The target is a bacterial shikimate kinase.

Target sequence: MKSFCFIGLPHSGKSLFGRKISSIINKKYIDTDNIIKKKFNNNNLNDIILNKGEKQYLKEESKVIKHINKNNIILSTGGSAIYCKDGMNHIKNNLNCEIIYLKLSLKEFNNRLIDYNSRGIINPNNLSINNLYEERVYLYNMYKDISFDADNKVELYRKLIKYFN

Starting minibinder: MSELEKLEAELARLKKKESAVYAVARKNRDSMTKEIARAGFKQASPIRSRIRSVEERIEEVERRERRQ

Co-folded model of the target and the binder:
């Protein structure tokens, strides 16, 4: 039974399309951000990140990922999961997920980020937002099995439906 | 060769070069250290910067040709 994991930058549609696809192909949907929010009894992920600090947050994110032991699932991770080497190894090798990267262009990432405060974005090397984008793109491309352009949500959905059918 | 054809050929070349960097990273994933990952990011970043520059130039040329 094949499992899949959506990765990508914040606002790339991981949760939206992960949930839609899981319903269509009748697989259990797991979202690690929701598990984290429930674990710390806080619906605001940015508050959790700020309160714990980046290092501790990444440790907790890795723990959440590593405690997943279900087959035949659709999994969505937070944008920072690619900083959790042990977590990503667990997704690939223990859960046997095909890793799907939802790609945003720099322009579209900046556009979507302008609508939201960047407080609480994980930035372990204190990079500029453009260099953080490039670091994350490199890491997503290292872990992915396949990718889809996510700049246009309607076209992304059409491509995902085609891919899963 | 037209300017657009030259630019699109350069874009294809750069994308192939970018993909090669990621292929090496994936092959060595299990032995990856923070230092090796940073070196890989530094290798990929100028390629991606050049790709963006070429893509912007293609859009510029396409706009010019549409006006004519």
């Amino acid at each position: 039974m094949k499992s899949f994991c959506f990765i990508g930058l914040p606002h790339s549609g991981k949760s939206l399309f992960g949930r839609k696809i899981s319903s269509i192909i009748n697989k259990k949907y797991i979202d690690t951000d929701n598990i984290i929010k429930k674990k710390f009894n806080n619906n605001n992920l940015n508050d959790i990140i700020l309160n714990k600090g980046e290092k501790q947050y990444l440790k907790e994110e890795s723990k959440v990922i590593k405690h997943i032991n279900k087959n035949n699932i659709i999994l969505s991770t937070g944008g920072s999961a690619i900083y959790c080497k042990d977590g990503m190894n667990h997704i690939k090798n223990n859960l046997n997920c095909e890793i799907i990267y939802l790609k945003l262009s720099l322009k579209e990432f900046n556009n979507r980020l302008i609508d939201y405060n960047s407080r609480g974005i994980i930035n372990p090397n204190n990079l500029s937002i453009n260099n953080l984008y490039e670091e994350r793109v490199y890491l997503y491309n290292m872990y992915k099995d396949i990718s889809f352009d996510a700049d246009n949500k309607v076209e992304l959905y059409r491509k995902l439906i085609k891919y899963f059918n | 060769m037209s300017e657009l054809e030259k630019l699109e050929a350069e874009l294809a070349r750069l994308k192939k070069k970018e993909s090669a960097v990621y292929a090496v990273a994936r092959k060595n994933r299990d032995s990856m250290t923070k230092e090796i990952a940073r070196a890989g990011f530094k290798q990929a970043s100028p390629i991606r910067s050049r790709i963006r520059s070429v893509e912007e130039r293609i859009e510029e040329v396409e706009r010019r040709e549409r006006r004519q």

All structures and outcomes here were computed rather than measured, with each effect drawn from a comparison of predicted complexes.

Round 1 made the substitution Y22Q in the binder's first helix. Its predicted effect was to reduce binding sharply relative to the starting design, which remained the parent. Y22 had rested against target Y138 and N141, whereas the glutamine variant could not be placed reliably on the target. Glutamine can form hydrogen bonds but has no broad, flat ring, so the loss of that packing surface probably contributed.

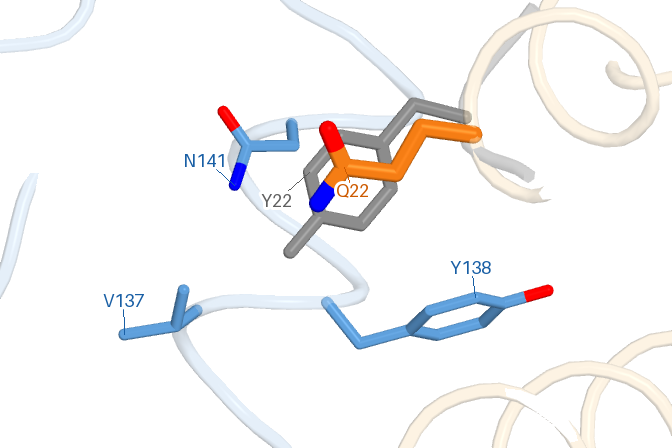
Y22Q near target V137, Y138 and N141, with the old side chain in gray, the new one in orange and target residues in blue. Each close-up shows one of several predicted models, with close polar atoms joined by dashes; the text follows the consensus of the predictions, so the two can differ.

Round 2 combined R29L, M32L, A44M and R52G. Together they made for a much worse predicted binder. In the parent, binder R29 had hydrogen-bonded to the backbone of target M142 and lain against Y143, close to the like charge of K92. Binder M32, in the loop, had contacted target K85 and M142. In the second helix, A44 had grazed target Y138, and R52 had touched L106 and formed a salt bridge with E134. The variant had no dependable bound structure, and no single substitution could be blamed.

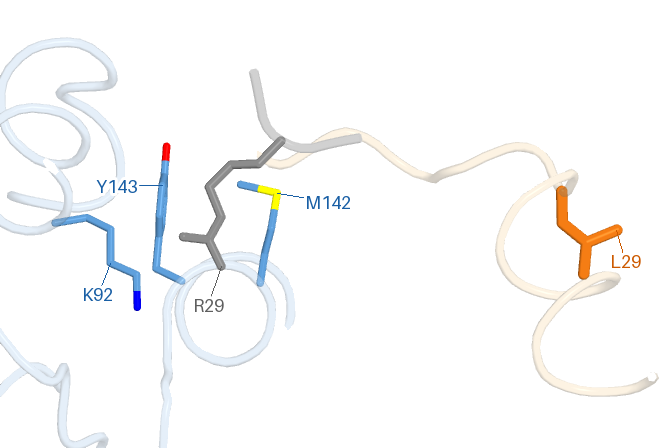
R29L, superimposed on the parent's pose, with target K92, M142 and Y143.

Round 3 tested F41T in the second helix, and it appeared in the prediction to improve binding. The phenylalanine had packed against target E134, E135 and Y138, and threonine kept only the glutamates. A lost contact does not by itself explain a gain. Possibly a small, partly polar side chain sat more comfortably beside these acidic residues than a bulky ring did. The F41T design became the parent.

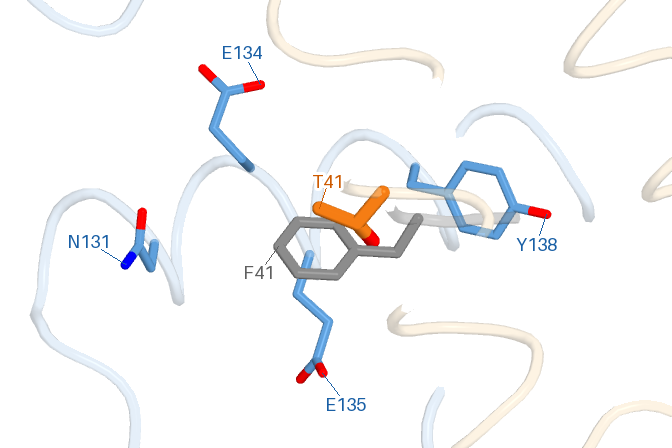
F41T with target N131, E134, E135 and Y138.

Round 4 introduced R29K, and predicted affinity decreased as a result. Binder R29 had donated a hydrogen bond to the backbone of target M142 while lying along M142 and Y143. Lysine lost these contacts and only brushed target K85. Both residues are positive, so the difference presumably lay in arginine's reach and its flat guanidinium group, which can pack and hydrogen-bond at once. The parent was kept.

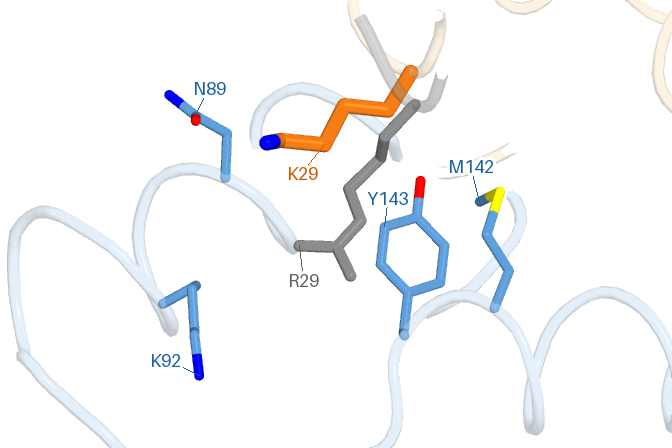
R29K with target N89, K92, M142 and Y143.

Round 5 tried R52Q. What this variant did to modelled binding was reduce it, and it was set aside. R52, on the binder's second helix, had formed a salt bridge with target E134, while glutamine made no lasting contact with the target. Being shorter and neutral, it was probably a poor replacement for a long cation reaching toward a carboxylate.

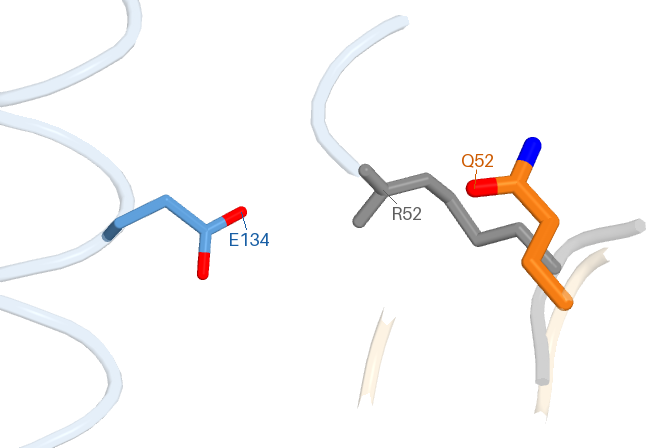
R52Q with target E134.

Round 6 brought together Y22F, R26K, M32F and A44G. Against the target, these made for a far worse binder in the model, with no trustworthy pose. In the current parent, binder Y22 had a hydrogen bond to target N141 as well as its packing. Binder R26 had bonded to the backbone of the same asparagine and leaned on target M142. The substitutions altered both residues, put a rigid ring in the loop at 32 and introduced a helix-weakening glycine at 44. Any of these could have contributed.

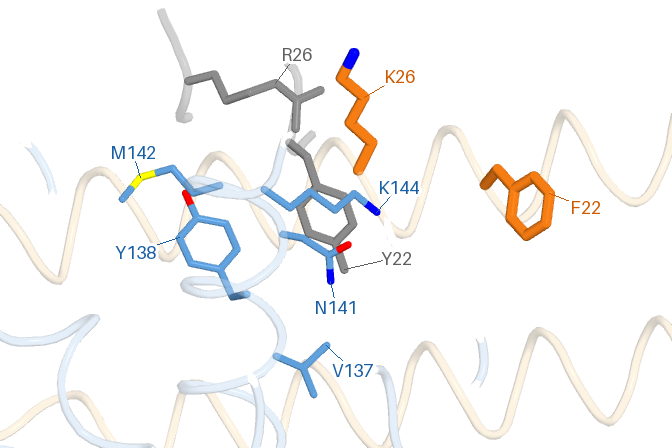
Y22F and R26K, overlaid on the parent's pose, with target V137, Y138, N141, M142 and K144.

Round 7 made Y22Q, R26K, R29F and G40D, which appeared to impair predicted binding severely. No credible complex emerged. Binder Y22, R26 and R29 had formed a stripe along the first helix, hydrogen-bonding to target N141 and M142, and the whole stripe changed at once. G40D also added bulk and charge where the binder had just skimmed target Y138. Y22Q had been very costly alone, so the result said little about its companions.

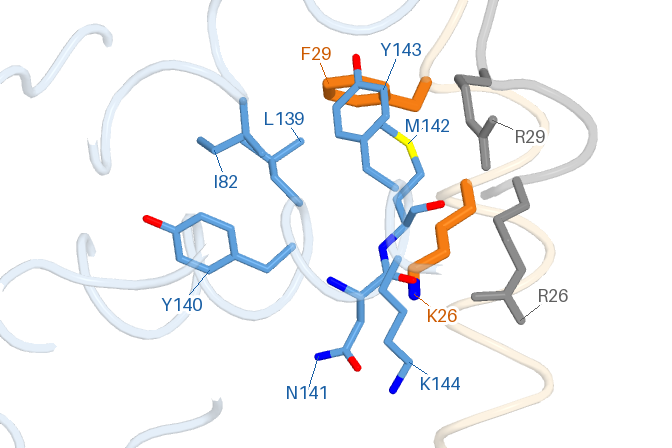
R29F and R26K, placed on the parent's pose, with target residues including N141, M142, Y143 and K144.

Round 8 combined R29K, D30I, M32L and R52Q. As a result, computed affinity fell steeply, and the binder's position on the target became uncertain. Binder D30 and M32 had both hydrogen-bonded to target K85 through their backbones, and M32 had also packed on target M142. Backbone bonds can survive a substitution, but only if the local shape holds. R29K and R52Q had each hurt separately, so the role of the changes at 30 and 32 stayed unresolved.

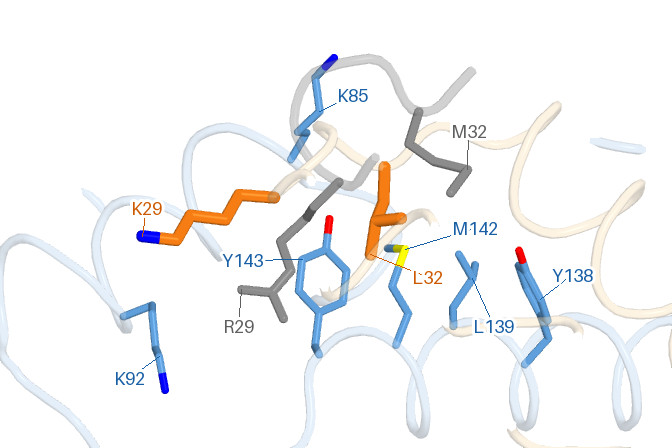
M32L and R29K, superimposed on the parent's pose, with target residues including K85, Y138, M142 and Y143.

Round 9 tested R26I, R29F, T41R and A44V. Their predicted effect was to reduce binding greatly, and no reliable pose was found. Neither isoleucine nor phenylalanine could supply the side-chain hydrogen bonds that binder R26 and R29 had made to the backbone of target N141 and M142. Larger residues at 41 and 44 may also have crowded the approach to target E134, E135 and Y138. Arginine at 41 might seem a natural partner for the glutamates, but its own effect could not be separated.

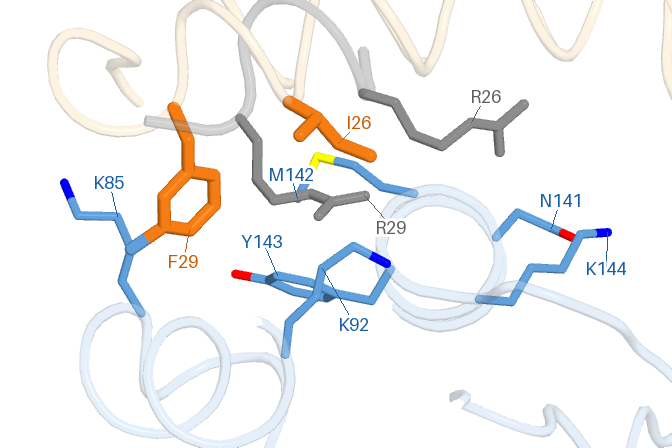
R29F and R26I with target residues including N141, M142, Y143 and K144.

Round 10 introduced K27A, R29K, T41I and Q43E. They made for an essentially unchanged binder in the prediction, and the parent stayed. Binder positions 27 and 43 had no persistent target contact before or after. K29 lacked arginine's hydrogen bond but this time packed on target M142 and Y143. Binder I41 touched target E135 and Y138 in place of E134 and E135, and binder M32 lost its packing on M142. Since R29K alone had been harmful, something here may have compensated, though the contacts did not establish what.

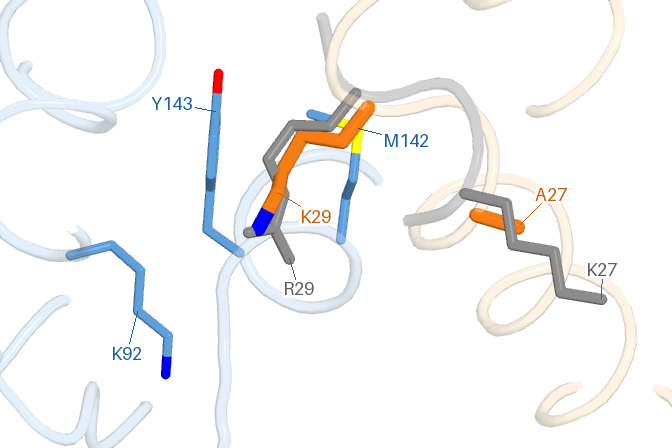
R29K and K27A with target K92, M142 and Y143.

Round 11 tried R52I, which appeared to impair modelled binding and was not kept. The salt bridge to target E134 disappeared, and isoleucine found no stable contact to replace it. A hydrophobic residue thus fared much as polar glutamine had, suggesting that the missing charge and reach mattered more than the polarity of the replacement.

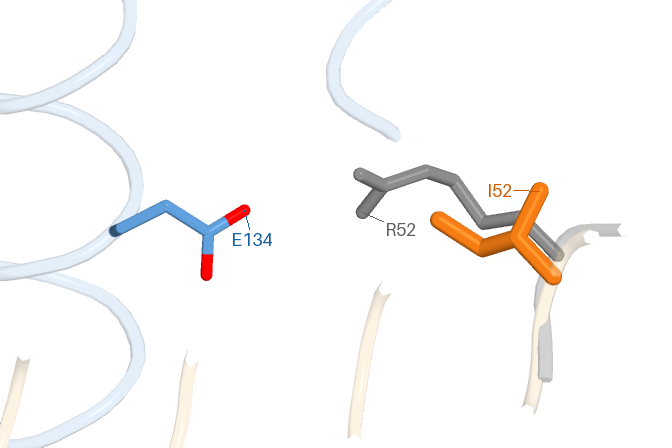
R52I with target E134.

Round 12 made Y22F on its own. Predicted affinity decreased drastically, and the variant had no convincing bound pose. Phenylalanine retained the ring that had packed against target Y138 and N141, and lacked only the hydroxyl, the group able to hydrogen-bond to N141. Read alongside Y22Q, this suggested that the site needed both a ring and a polar tip, since neither had sufficed alone.

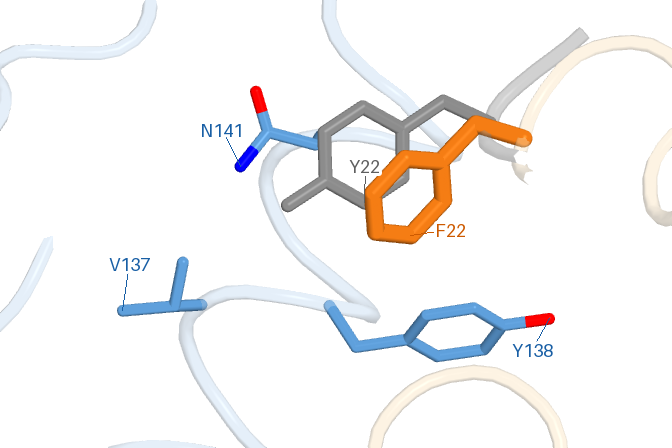
Y22F, overlaid on the parent's pose, with target V137, Y138 and N141.

Round 13 combined Y22E, R29K, M32Y and S45T. What they did to computed binding was reduce it heavily, leaving the complex poorly defined. Glutamate removed the ring at binder position 22, and lysine again replaced R29. Tyrosine enlarged the loop residue beside target M142, while threonine added a methyl group where S45 had lightly touched target E134. Losing Y22 could plausibly account for the result, although the other substitutions may have added to it.

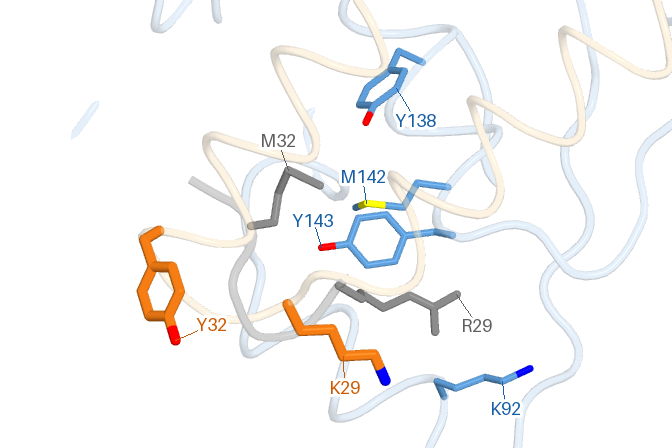
M32Y and R29K, placed on the parent's pose, with target K92, Y138, M142 and Y143.

Round 14 tested R52E, which made for a far worse predicted binder. The substitution reversed the charge facing target E134, and the model no longer placed the binder with any certainty. The series at 52 fitted a simple electrostatic reading: neutral residues gave up an attraction, while glutamate probably added a repulsion and so cost more.

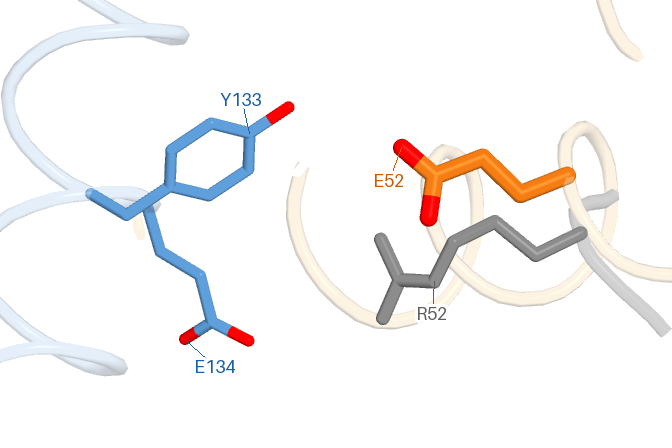
R52E with target Y133 and E134.

Round 15 introduced A25R in the first helix. It appeared to impair predicted binding profoundly, and no dependable pose remained. The methyl group of binder A25 had nestled against target Y138 and M142. A long, charged side chain probably had no room there and would have been poorly solvated between those largely nonpolar neighbours. The F41T design was still the parent.

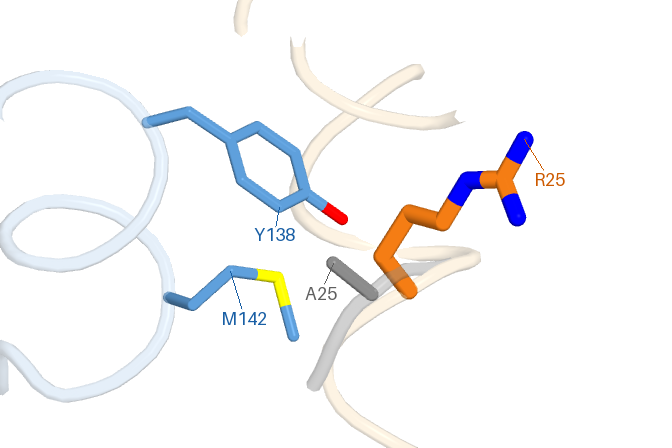
A25R with target Y138 and M142.

Round 16 made R38L in the second helix, and as a result modelled affinity increased. In the parent, binder R38 had only marginal contact with target N125. Leucine packed against both N125 and L127 in that target loop. The likely benefit was that an underused charge gave way to a compact hydrophobic group able to meet the target's own leucine. R38L was carried forward with F41T as the new parent.

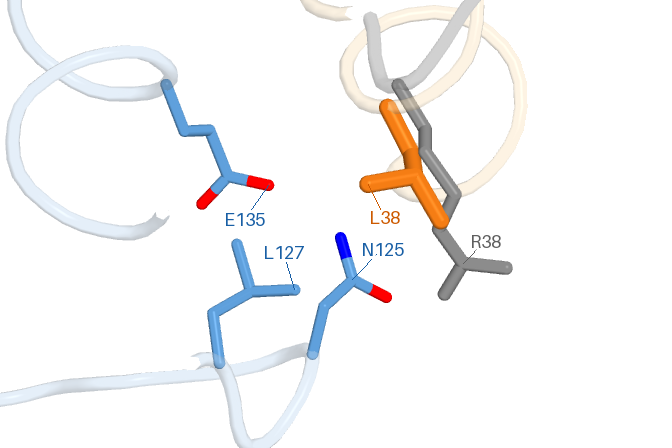
R38L with target N125, L127 and E135.

Round 17 tried the neighbouring substitution A37K. Its predicted effect was to reduce binding markedly. Binder A37 had packed on target L139, and lysine kept that contact while also reaching E135. Elsewhere, however, binder M32 lost its backbone bond to target K85 and its packing on M142, and binder K34 lost its backbone bond to target N125. The larger residue seems to have pushed this stretch of the binder out of place, a heavy price for the added contact. It was not kept.

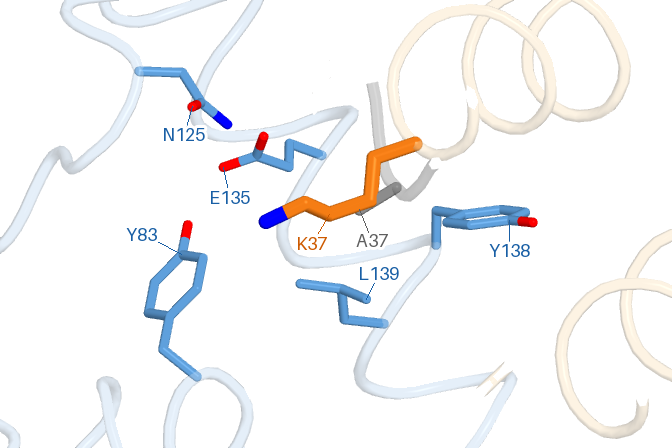
A37K with target Y83, N125, E135, Y138 and L139.

Round 18 tested D30N, which made for a binder of about the same predicted strength, so the parent stood. Binder D30, at the end of the first helix, had hydrogen-bonded to target K85 through its backbone, and asparagine did likewise. A side chain of similar shape presumably left the main chain undisturbed, and the negative charge seemed to matter little.

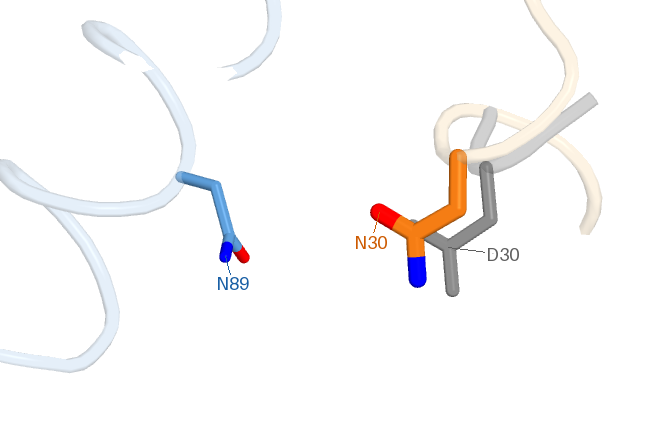
D30N with target N89.

Round 19 combined I36D, S45I, S49R and R50K, all in the second helix. They appeared to improve predicted binding. Binder I45 packed on target E134, which serine had only grazed, and D36 came into light contact with target Y138. Positions 49 and 50 made no consistent target contact in either design. Elsewhere, binder R29 regained a hydrogen bond to the backbone of target M142 that the R38L parent had lacked, and binder M32 gained packing on target Y138. The interface may have settled more snugly, but no substitution could be credited individually. All four were kept.

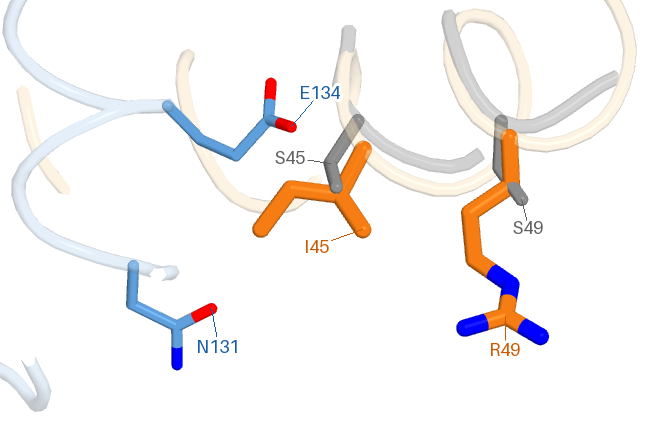
S45I and S49R with target N131 and E134.

This was the best design overall. It carried I36D, R38L, F41T, S45I, S49R and R50K, had a confidently modelled interface, and was predicted to bind far better than the starting design.

Final sequence: MSELEKLEAELARLKKKESAVYAVARKNRDSMTKEDALAGTKQAIPIRRKIRSVEERIEEVERRERRQ

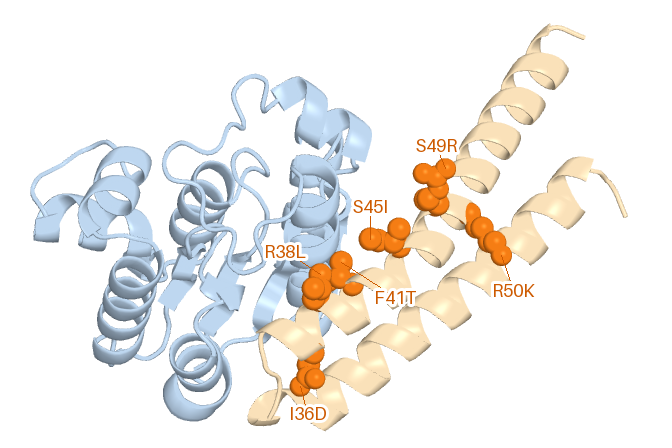
The whole final complex, with the target in pale blue, the binder in pale orange and side chains that differ from the start as orange spheres.

The predictions favored a binder whose first helix and loop covered target Y138, N141, M142 and Y143. That called for tyrosine at binder position 22, with both ring and hydroxyl, and a small residue at 25. Arginines at 26 and 29 hydrogen-bonded to the target backbone, although only R29 was tested alone. Binder M32 added packing on target Y138 and M142, while the backbone at 30, 32 and 34 held target K85 and N125.

Along the second helix, the predictions favored alanine over lysine at 37, leucine at 38 against target N125 and L127, and threonine over phenylalanine at 41 beside target E134 and E135. Isoleucine at 45 packed on target E134 in the best design, and arginines at 48 and 52 formed salt bridges with it. The changes to avoid, by these predictions, were replacing Y22, shortening R29 to lysine, putting long charged residues at 25 or 37, and neutralizing or, above all, reversing the charge at 52.